# A nanobody against an ANR family transcriptional regulator

The target is an ANR family transcriptional regulator, or possibly one domain of it: MKKLESYRDFSQHAAEMERAGAWKQAESAWEKAATVARRRENQEWAENRRLFCAHYVRYPARRPEVNHG

The starting nanobody, numbered sequentially rather than by an antibody scheme: QVQLVESGGGLVQAGGSLRLSCAASGYISSIDMYGWYRQAPGKERELVAGIITGDGGTYYADSVKGRFTISRDNAKNTVYLQMNSLKPEDTAVYYCAAGGFGDSPKYYWGQGTQVTVSS

In silico complex, binder last:
């Protein structure tokens, strides 16, 4: 069993969840990534992606289709 | 691959207004979120406002809600920060940032523009 403990692990999982349109799971994974980040740039990125995902958790009707980038 | 150029900073008296601009160029089709950050002397850089390109959704730090407005001109690939009712504590270097959805998440940063609010 591989634990998701590093920033890389959490951020990769979060990106996978975003690509799959699993917005709540993506939001949660970005939150973990921001919590464990040691570099300020990673913390800033993860927090912004969390906000991005949280927007689509709150407004499901605005969600983009997965293949629109 | 993405260049961001801020402009519009300057010296202004408290209560005044400024409009910052951030012109984006390069491979910008992958950018799905822009943000404005600021860094005052001796403080950590903080997020001030953000905008999502897809639907125009915005967010603001509590310290600027009701005073600052982020907007985007999609035809010009330019993001704006309208700053009203400025206070001395808004004095900082303001940075534009842009992020793209992808496997290798990357934030691009501008050089920053100085905003100084005098009492």
């Amino acid at each position: 069993m591989k634990k998701l403990e590093s920033y890389r692990d959490f951020s990769q999982h979060a990106a996978e969840m975003e690509r799959a349109g699993a917005w709540k799971q993506a939001e949660s994974a970005w939150e973990k990534a921001a919590t464990v980040a040691r570099r300020r740039e990673n913390q800033e990125w993860a927090e912004n992606r969390r906000l991005f995902c949280a927007h689509y958790v709150r407004y499901p009707a605005r969600r983009p289709e997965v293949n629109h980038g | 691959q993405v260049q961001l150029v801020e402009s519009g900073g300057g010296l202004v008296q408290a209560g005044g207004s400024l409009r910052l601009s951030c012109a984006a160029s390069g491979y910008i089709s992958s950018i799905d979120m822009y943000g404005w950050y600021r860094q005052a002397p001796g403080k950590e850089r903080e997020l001030v406002a953000g905008i999502i390109t897809g639907d125009g959704g915005t967010y603001y730090a509590d310290s600027v809600k009701g005073r600052f407005t982020i907007s985007r001109d999609n035809a010009k690939n330019t993001v704006y920060l309208q700053m009203n009712s400025l206070k001395p504590e808004d004095t900082a270097v303001y940075y534009c940032a842009a992020g793209g959805f992808g496997d290798s998440p990357k934030y691009y940063w501008g050089q920053g523009t100085q905003v100084t609010v005098s009492s």

Every structure and binding outcome here is a computer prediction, not a measurement.

## CDR3 and CDR2 around the target's Asn48

Let's begin in CDR3, with Y107P. The binder's Tyr107 packs against the target's Trp45 and Asn48, and also hydrogen-bonds to Asn48. With proline there, the modelled interface deteriorates, so we keep the starting design. Pro107 still touches Trp45 but no longer reaches Asn48, probably because its small ring cannot cover the same surface.

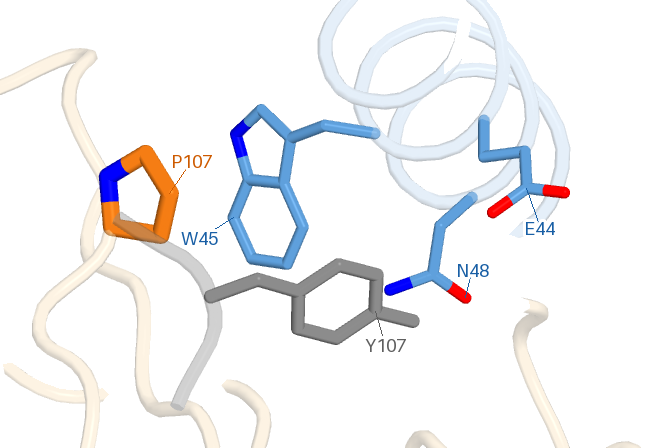
Y107P beside the target's Glu44, Trp45 and Asn48, with the old side chain in gray, the new one in orange and target residues in blue. Here and below, any dashes link polar atoms that lie close in one sampled model; the text counts only contacts that most of the models share.

Round 2 takes us to CDR2 and Y59I. This binder tyrosine hydrogen-bonds to the target's Asn48 and rests on its Leu51. The predicted effect is neutral, and the mutation is not kept. Isoleucine retains the Leu51 contact without the hydrogen bond, which suggests that the bond contributes little.

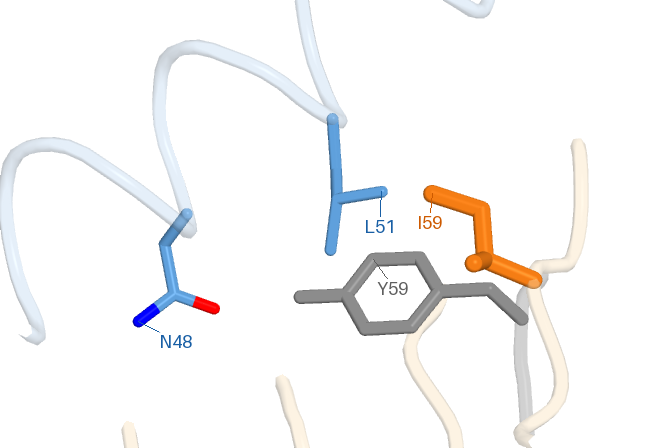
Y59I with the target's Asn48 and Leu51.

Round 3 is Y107W, again replacing the tyrosine that lies against the target's Trp45 and Asn48. It outperforms the starting design in silico and becomes the best design so far. Trp107 gives up the hydrogen bond but packs against both residues and extends to the target's Glu44. Set beside the proline result, this suggests that broad aromatic coverage matters more here than a hydroxyl group.

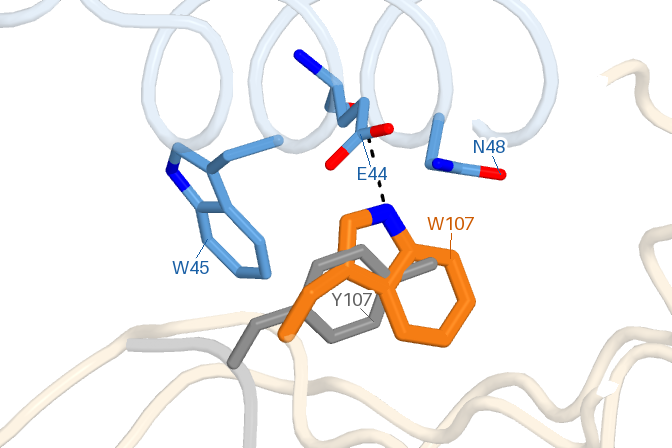
Y107W with the target's Glu44, Trp45 and Asn48.

## The glycine-containing stretches of CDR2 and CDR3

In round 4, G57T adds a side chain in CDR2, where the binder's Gly57 only grazes the target's His55. The predicted effect is strongly negative, and Gly57 stays. The variant has no reliable docked position, so there are no contacts to read. Glycine can fit tight spaces and unusual backbone angles, and threonine may be unable to do the same here.

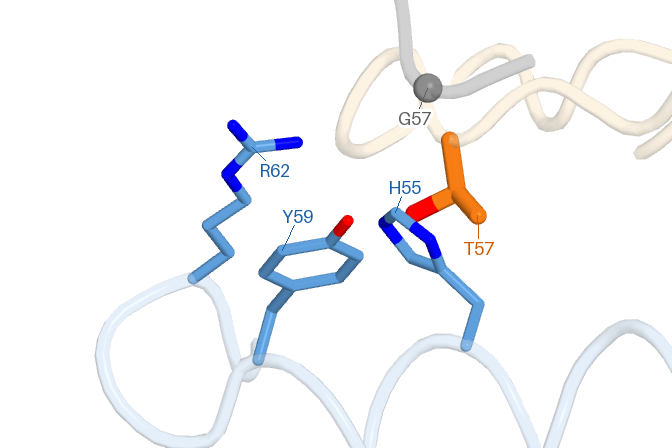
G57T laid onto the earlier design's pose, with the target's His55, Tyr59 and Arg62.

Round 5 pairs G102Q with D103L in CDR3, where neither original residue has a lasting contact with the target. The pair comes out ahead in the prediction, and both mutations are carried forward. The new side chains make no stable contact either. Elsewhere, the binder's Phe101 gains packing against the target's Arg19, while the binder's Tyr37 loses its hydrogen bond to Asn48. The loop may now present Phe101 better, but we cannot say which mutation is responsible.

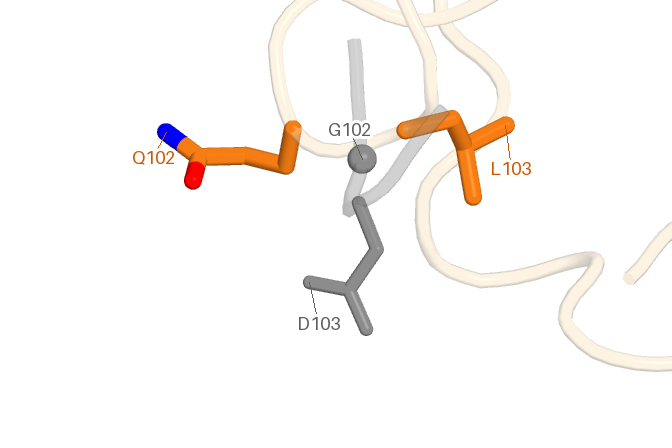
G102Q and D103L, with no target residue close enough to be drawn.

Round 6 applies G57T to this updated design, in which Gly57 still just brushes the target's His55. The variant underperforms in silico and is set aside. This time we can see Thr57 packing against His55 and hydrogen-bonding to the target's Arg62. Those contacts look useful and do not explain the result, so the cost may lie in the shape of the loop.

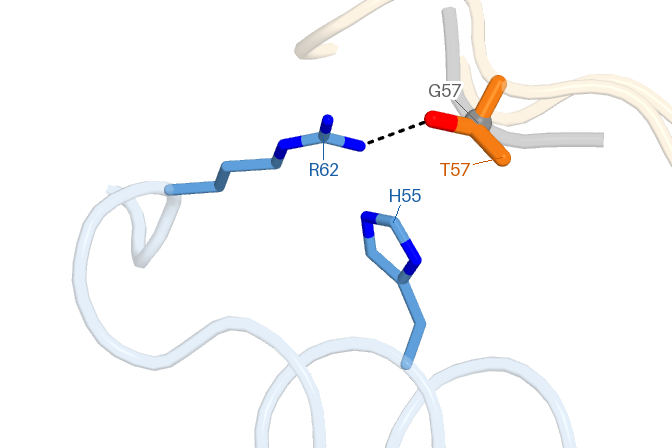
G57T with the target's His55 and Arg62.

## Across the CDRs, from the target's Trp45 to Arg62

Round 7 combines D32W in CDR1 with Y59L in CDR2. The binder's Asp32 forms a salt bridge with the target's Arg49, packs on Phe52 and sits near the like-charged Glu18, while the binder's Tyr59 leans on Leu51. The modelled interface deteriorates sharply, and neither mutation is kept. No dependable pose emerges. Since isoleucine was tolerated at 59, I would suspect the bulky tryptophan and the removal of the salt bridge, though the pair cannot prove it.

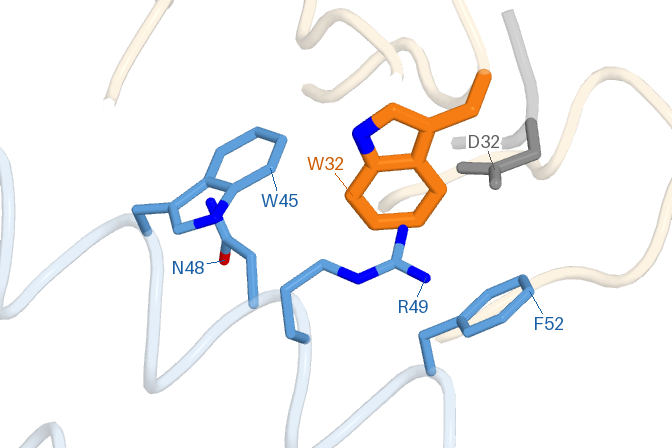
D32W with the target's Trp45, Asn48, Arg49 and Phe52.

For round 8, the mutation is G99N, at a CDR3 glycine in faint contact with the target's Trp45. It falls far behind the best design so far in the prediction and is dropped. Asn99 packs against Trp45 and hydrogen-bonds to Asn48, and the binder's Phe101 gains contact with Arg49. However, the binder's Trp109 stops packing on the target's Glu44. Making room for a side chain may disturb how CDR3 and the neighbouring framework sit.

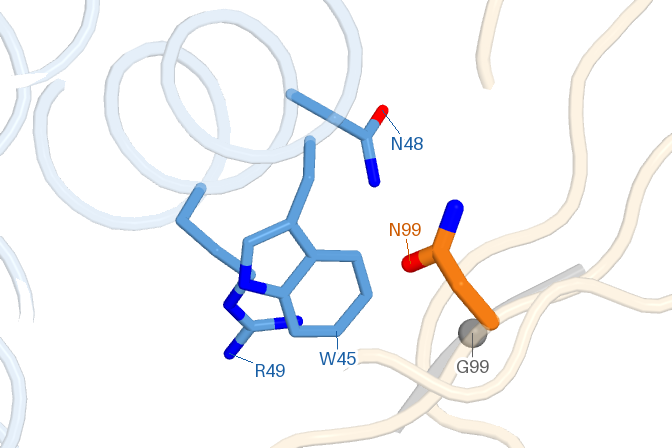
G99N with the target's Trp45, Asn48 and Arg49.

Round 9 is G56D, at a CDR2 glycine with no consistent target contact. The modelled interface is essentially unchanged in quality, and we stay with Gly56. Asp56 does not engage the target either, although the binder's Tyr37 regains its hydrogen bond to Asn48. This position apparently has room for a side chain, without offering aspartate a partner.

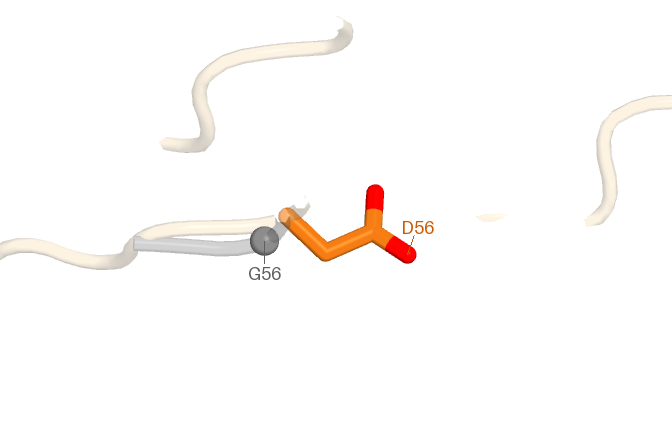
G56D, with no target residue near enough to be drawn.

Round 10 brings together D55L and P105I. In CDR2, Asp55 lies against the target's His55 and Arg62, hydrogen-bonding to the first and forming a salt bridge with the second. In CDR3, Pro105 has a backbone hydrogen bond with the target's Trp45. The pair underperforms badly in silico and is discarded. The prediction finds no convincing placement for the binder. Leucine cannot supply aspartate's polar bonds, and isoleucine lacks proline's backbone constraint, so either mutation could be responsible.

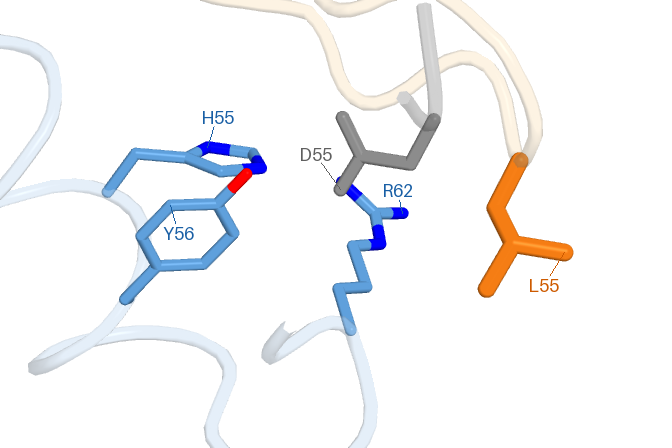
D55L with the target's His55, Tyr56 and Arg62.

In round 11 we have M33D with G57Y. Met33, in CDR1, packs against the target's Phe52, and Gly57 skims the target's His55. Their joint predicted effect is heavily negative, so both original residues remain. The pose is too uncertain to interpret. A charge beside Phe52 and a large ring in place of glycine are both plausible causes.

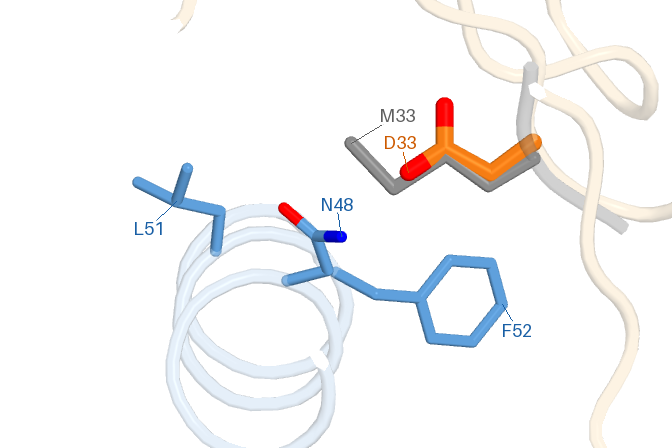
M33D with the target's Asn48, Leu51 and Phe52.

## CDR2 and CDR1 along the target's Leu51, Phe52 and His55

Round 12 is Y59R, replacing the binder tyrosine that packs on the target's Leu51. The modelled interface improves, and this becomes the best design so far. Arg59 keeps that packing and adds a hydrogen bond to the backbone of Leu51. Its long side chain seems to provide both a nonpolar surface and a hydrogen-bond donor, where isoleucine offered only the surface.

Other contacts rearrange too. The binder's Tyr37 and Trp109 gain hydrogen bonds to the target's Asn48 and Glu44, respectively. Meanwhile, the binder loses the salt bridge from Asp55 to Arg62 and the backbone bond from Pro105 to Trp45, so neither appears essential.

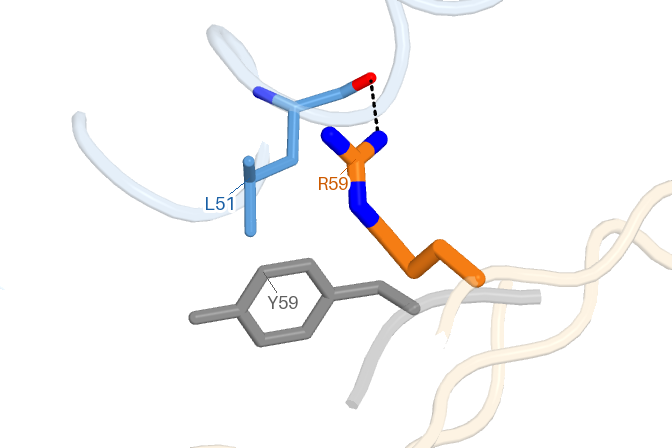
Y59R with the target's Leu51.

Round 13 places G57T alongside Arg59, with Gly57 now lightly touching the target's His55 and Arg62. The variant comes out far behind in the prediction and is not adopted. Thr57 again packs on His55 and hydrogen-bonds to Arg62, but the binder's Asp55 loses its own packing against His55. Threonine may be gaining contacts at its neighbour's expense.

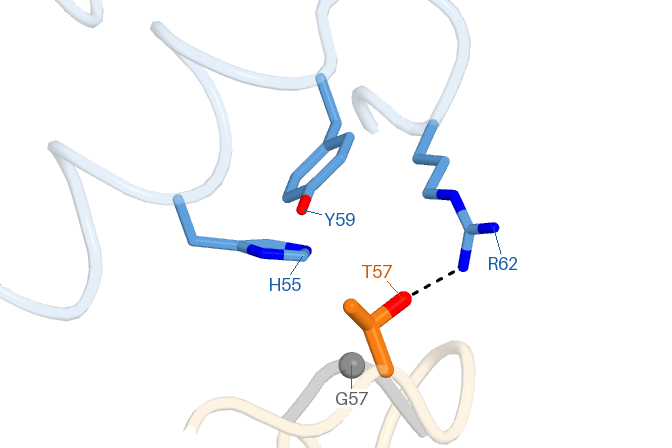
G57T with the target's His55, Tyr59 and Arg62.

Round 14 couples M33R with R59T. Met33 sits against the target's Asn48 and Phe52, while Arg59 holds Leu51 through packing and the backbone bond. We see a large deterioration of the modelled interface, and keep neither mutation. Arg33 still packs on Phe52 and hydrogen-bonds to Asn48, but Thr59 has no steady hold on the target. The binder's Trp109 also loses its hydrogen bond to the target's Glu44, and the binder's Arg45 comes near the like-charged target Arg40. Both the lost Leu51 contact and the new charge at 33 could contribute.

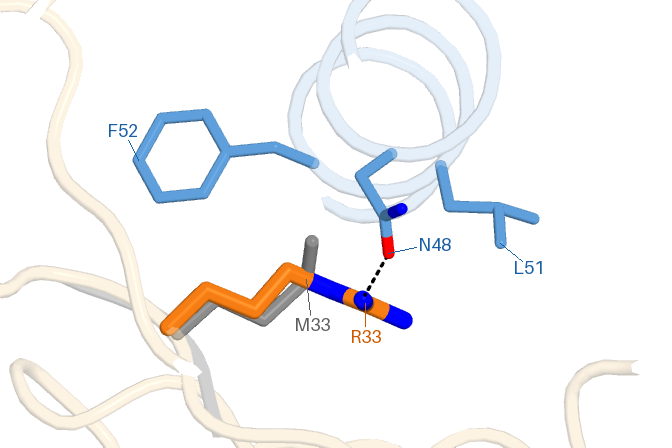
M33R with the target's Asn48, Leu51 and Phe52.

Round 15 is G57M, at the glycine just within reach of the target's His55 and Arg62. In silico it underperforms by a wide margin, and glycine stays. Met57 packs against the target's His55, Tyr59 and Arg62, yet the binder's Arg59 loses its bond to the Leu51 backbone. As with threonine, adding a side chain here seems to unsettle the rest of CDR2.

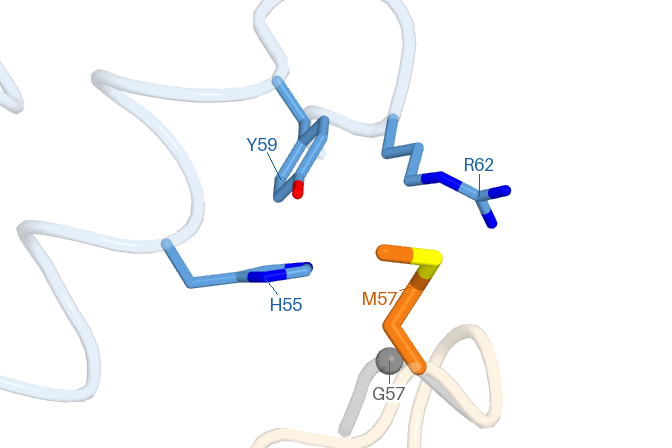
G57M with the target's His55, Tyr59 and Arg62.

In round 16, M33K alone replaces the methionine lying on the target's Asn48 and Phe52. The predicted effect is severely negative, and Met33 is retained. The variant settles into no trustworthy pose. Lysine is similar in length to methionine, so its charge is the likely difficulty. That would also fit the aspartate and arginine variants, though each came with another mutation.

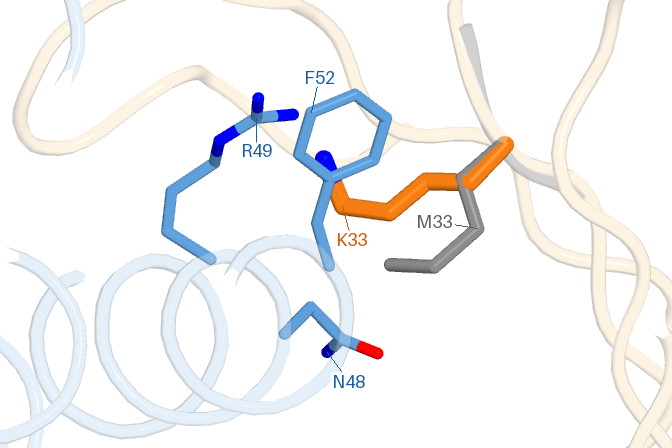
M33K laid onto the earlier design's pose, with the target's Asn48, Arg49 and Phe52.

## CDR3 beside the target's Glu44 and Trp45

Round 17 is P105Y, where the binder's proline packs against the target's Trp45. The modelled interface deteriorates greatly, so proline stays. Despite its size, Tyr105 makes only glancing contact with the target's Asn42 and Trp45. Proline's compact ring probably both fits against Trp45 and helps shape the loop, which isoleucine may also have failed to do.

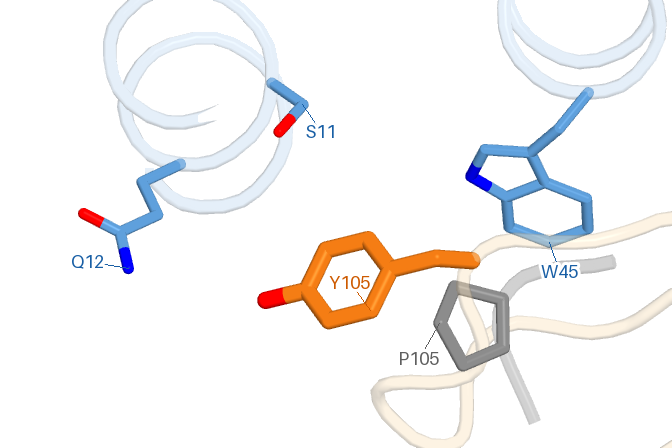
P105Y with the target's Ser11, Gln12 and Trp45.

Round 18 is W107R, at the tryptophan that now packs on the target's Glu44 and Asn48. The prediction puts it far behind the best design so far, and it is not kept. The binder shifts position, with Arg107 packing on the target's Trp45 and hydrogen-bonding to Asn42 and the backbone of Glu41. The binder's Arg59 loses its bond to Leu51, and Phe101 leaves the target's Ala15. The new polar contacts apparently cannot replace a broad ring that keeps the binder seated.

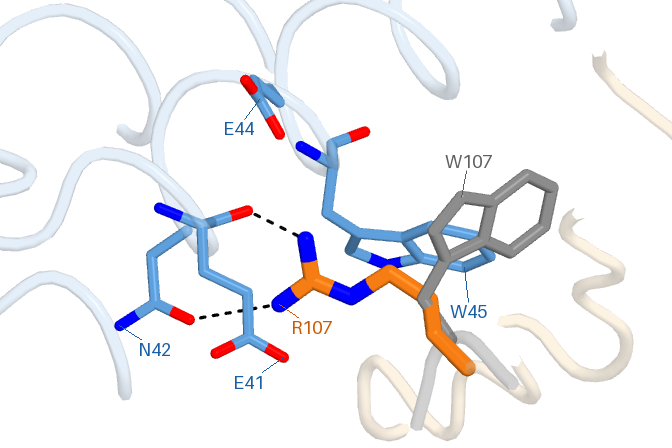
W107R with the old binder laid onto the new pose, showing the target's Glu41, Asn42, Glu44 and Trp45.

## What this target wants from a binder

The overall best is the round 12 design, carrying Y59R, G102Q, D103L and Y107W. It far outperforms the start in silico, and its interface is predicted with confidence.

Its sequence: QVQLVESGGGLVQAGGSLRLSCAASGYISSIDMYGWYRQAPGKERELVAGIITGDGGTRYADSVKGRFTISRDNAKNTVYLQMNSLKPEDTAVYYCAAGGFQLSPKWYWGQGTQVTVSS

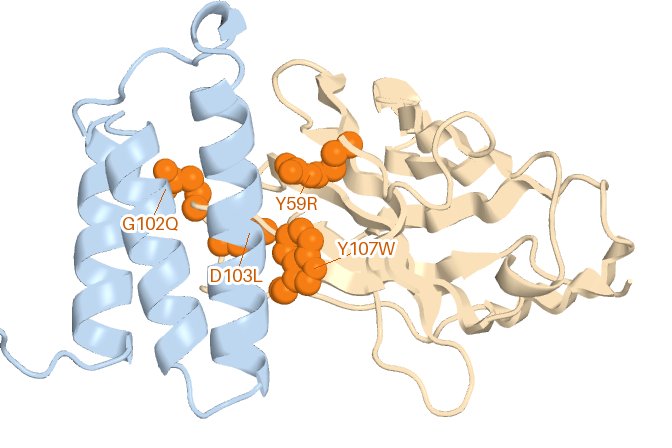
The whole final complex, with the target in pale blue, the binder in pale orange and the side chains that differ from the start as orange spheres.

So what do the predictions favor on this helical surface? In CDR3, they favor a broad aromatic at 107, against the target's Glu44 and Asn48, and proline at 105, against Trp45. Gln102 and Leu103 help as a pair, apparently indirectly. In CDR1, they favor an uncharged, hydrophobic methionine at 33, on the target's Asn48 and Phe52. In CDR2, they favor arginine at 59, which both packs on Leu51 and bonds to its backbone.

The binder's Asp32 pairs with the target's Arg49, and its Asp55 meets His55 and Arg62. Both look worth keeping, although each was only replaced alongside another mutation. Other binder contacts were never varied: Ile52 on the target's Phe52 and His55, and Phe101 across Ala15, Glu18, Arg19 and Arg49. The same goes for the framework's Tyr37 on the target's Asn48, and its Arg45 and Trp109 on the target's Glu44.

The predictions argue against charge at binder position 33, tyrosine at 105, and proline or arginine at 107. They also favor leaving glycine at 57 and 99, where the side chains tried can add contacts and still worsen the modelled interface.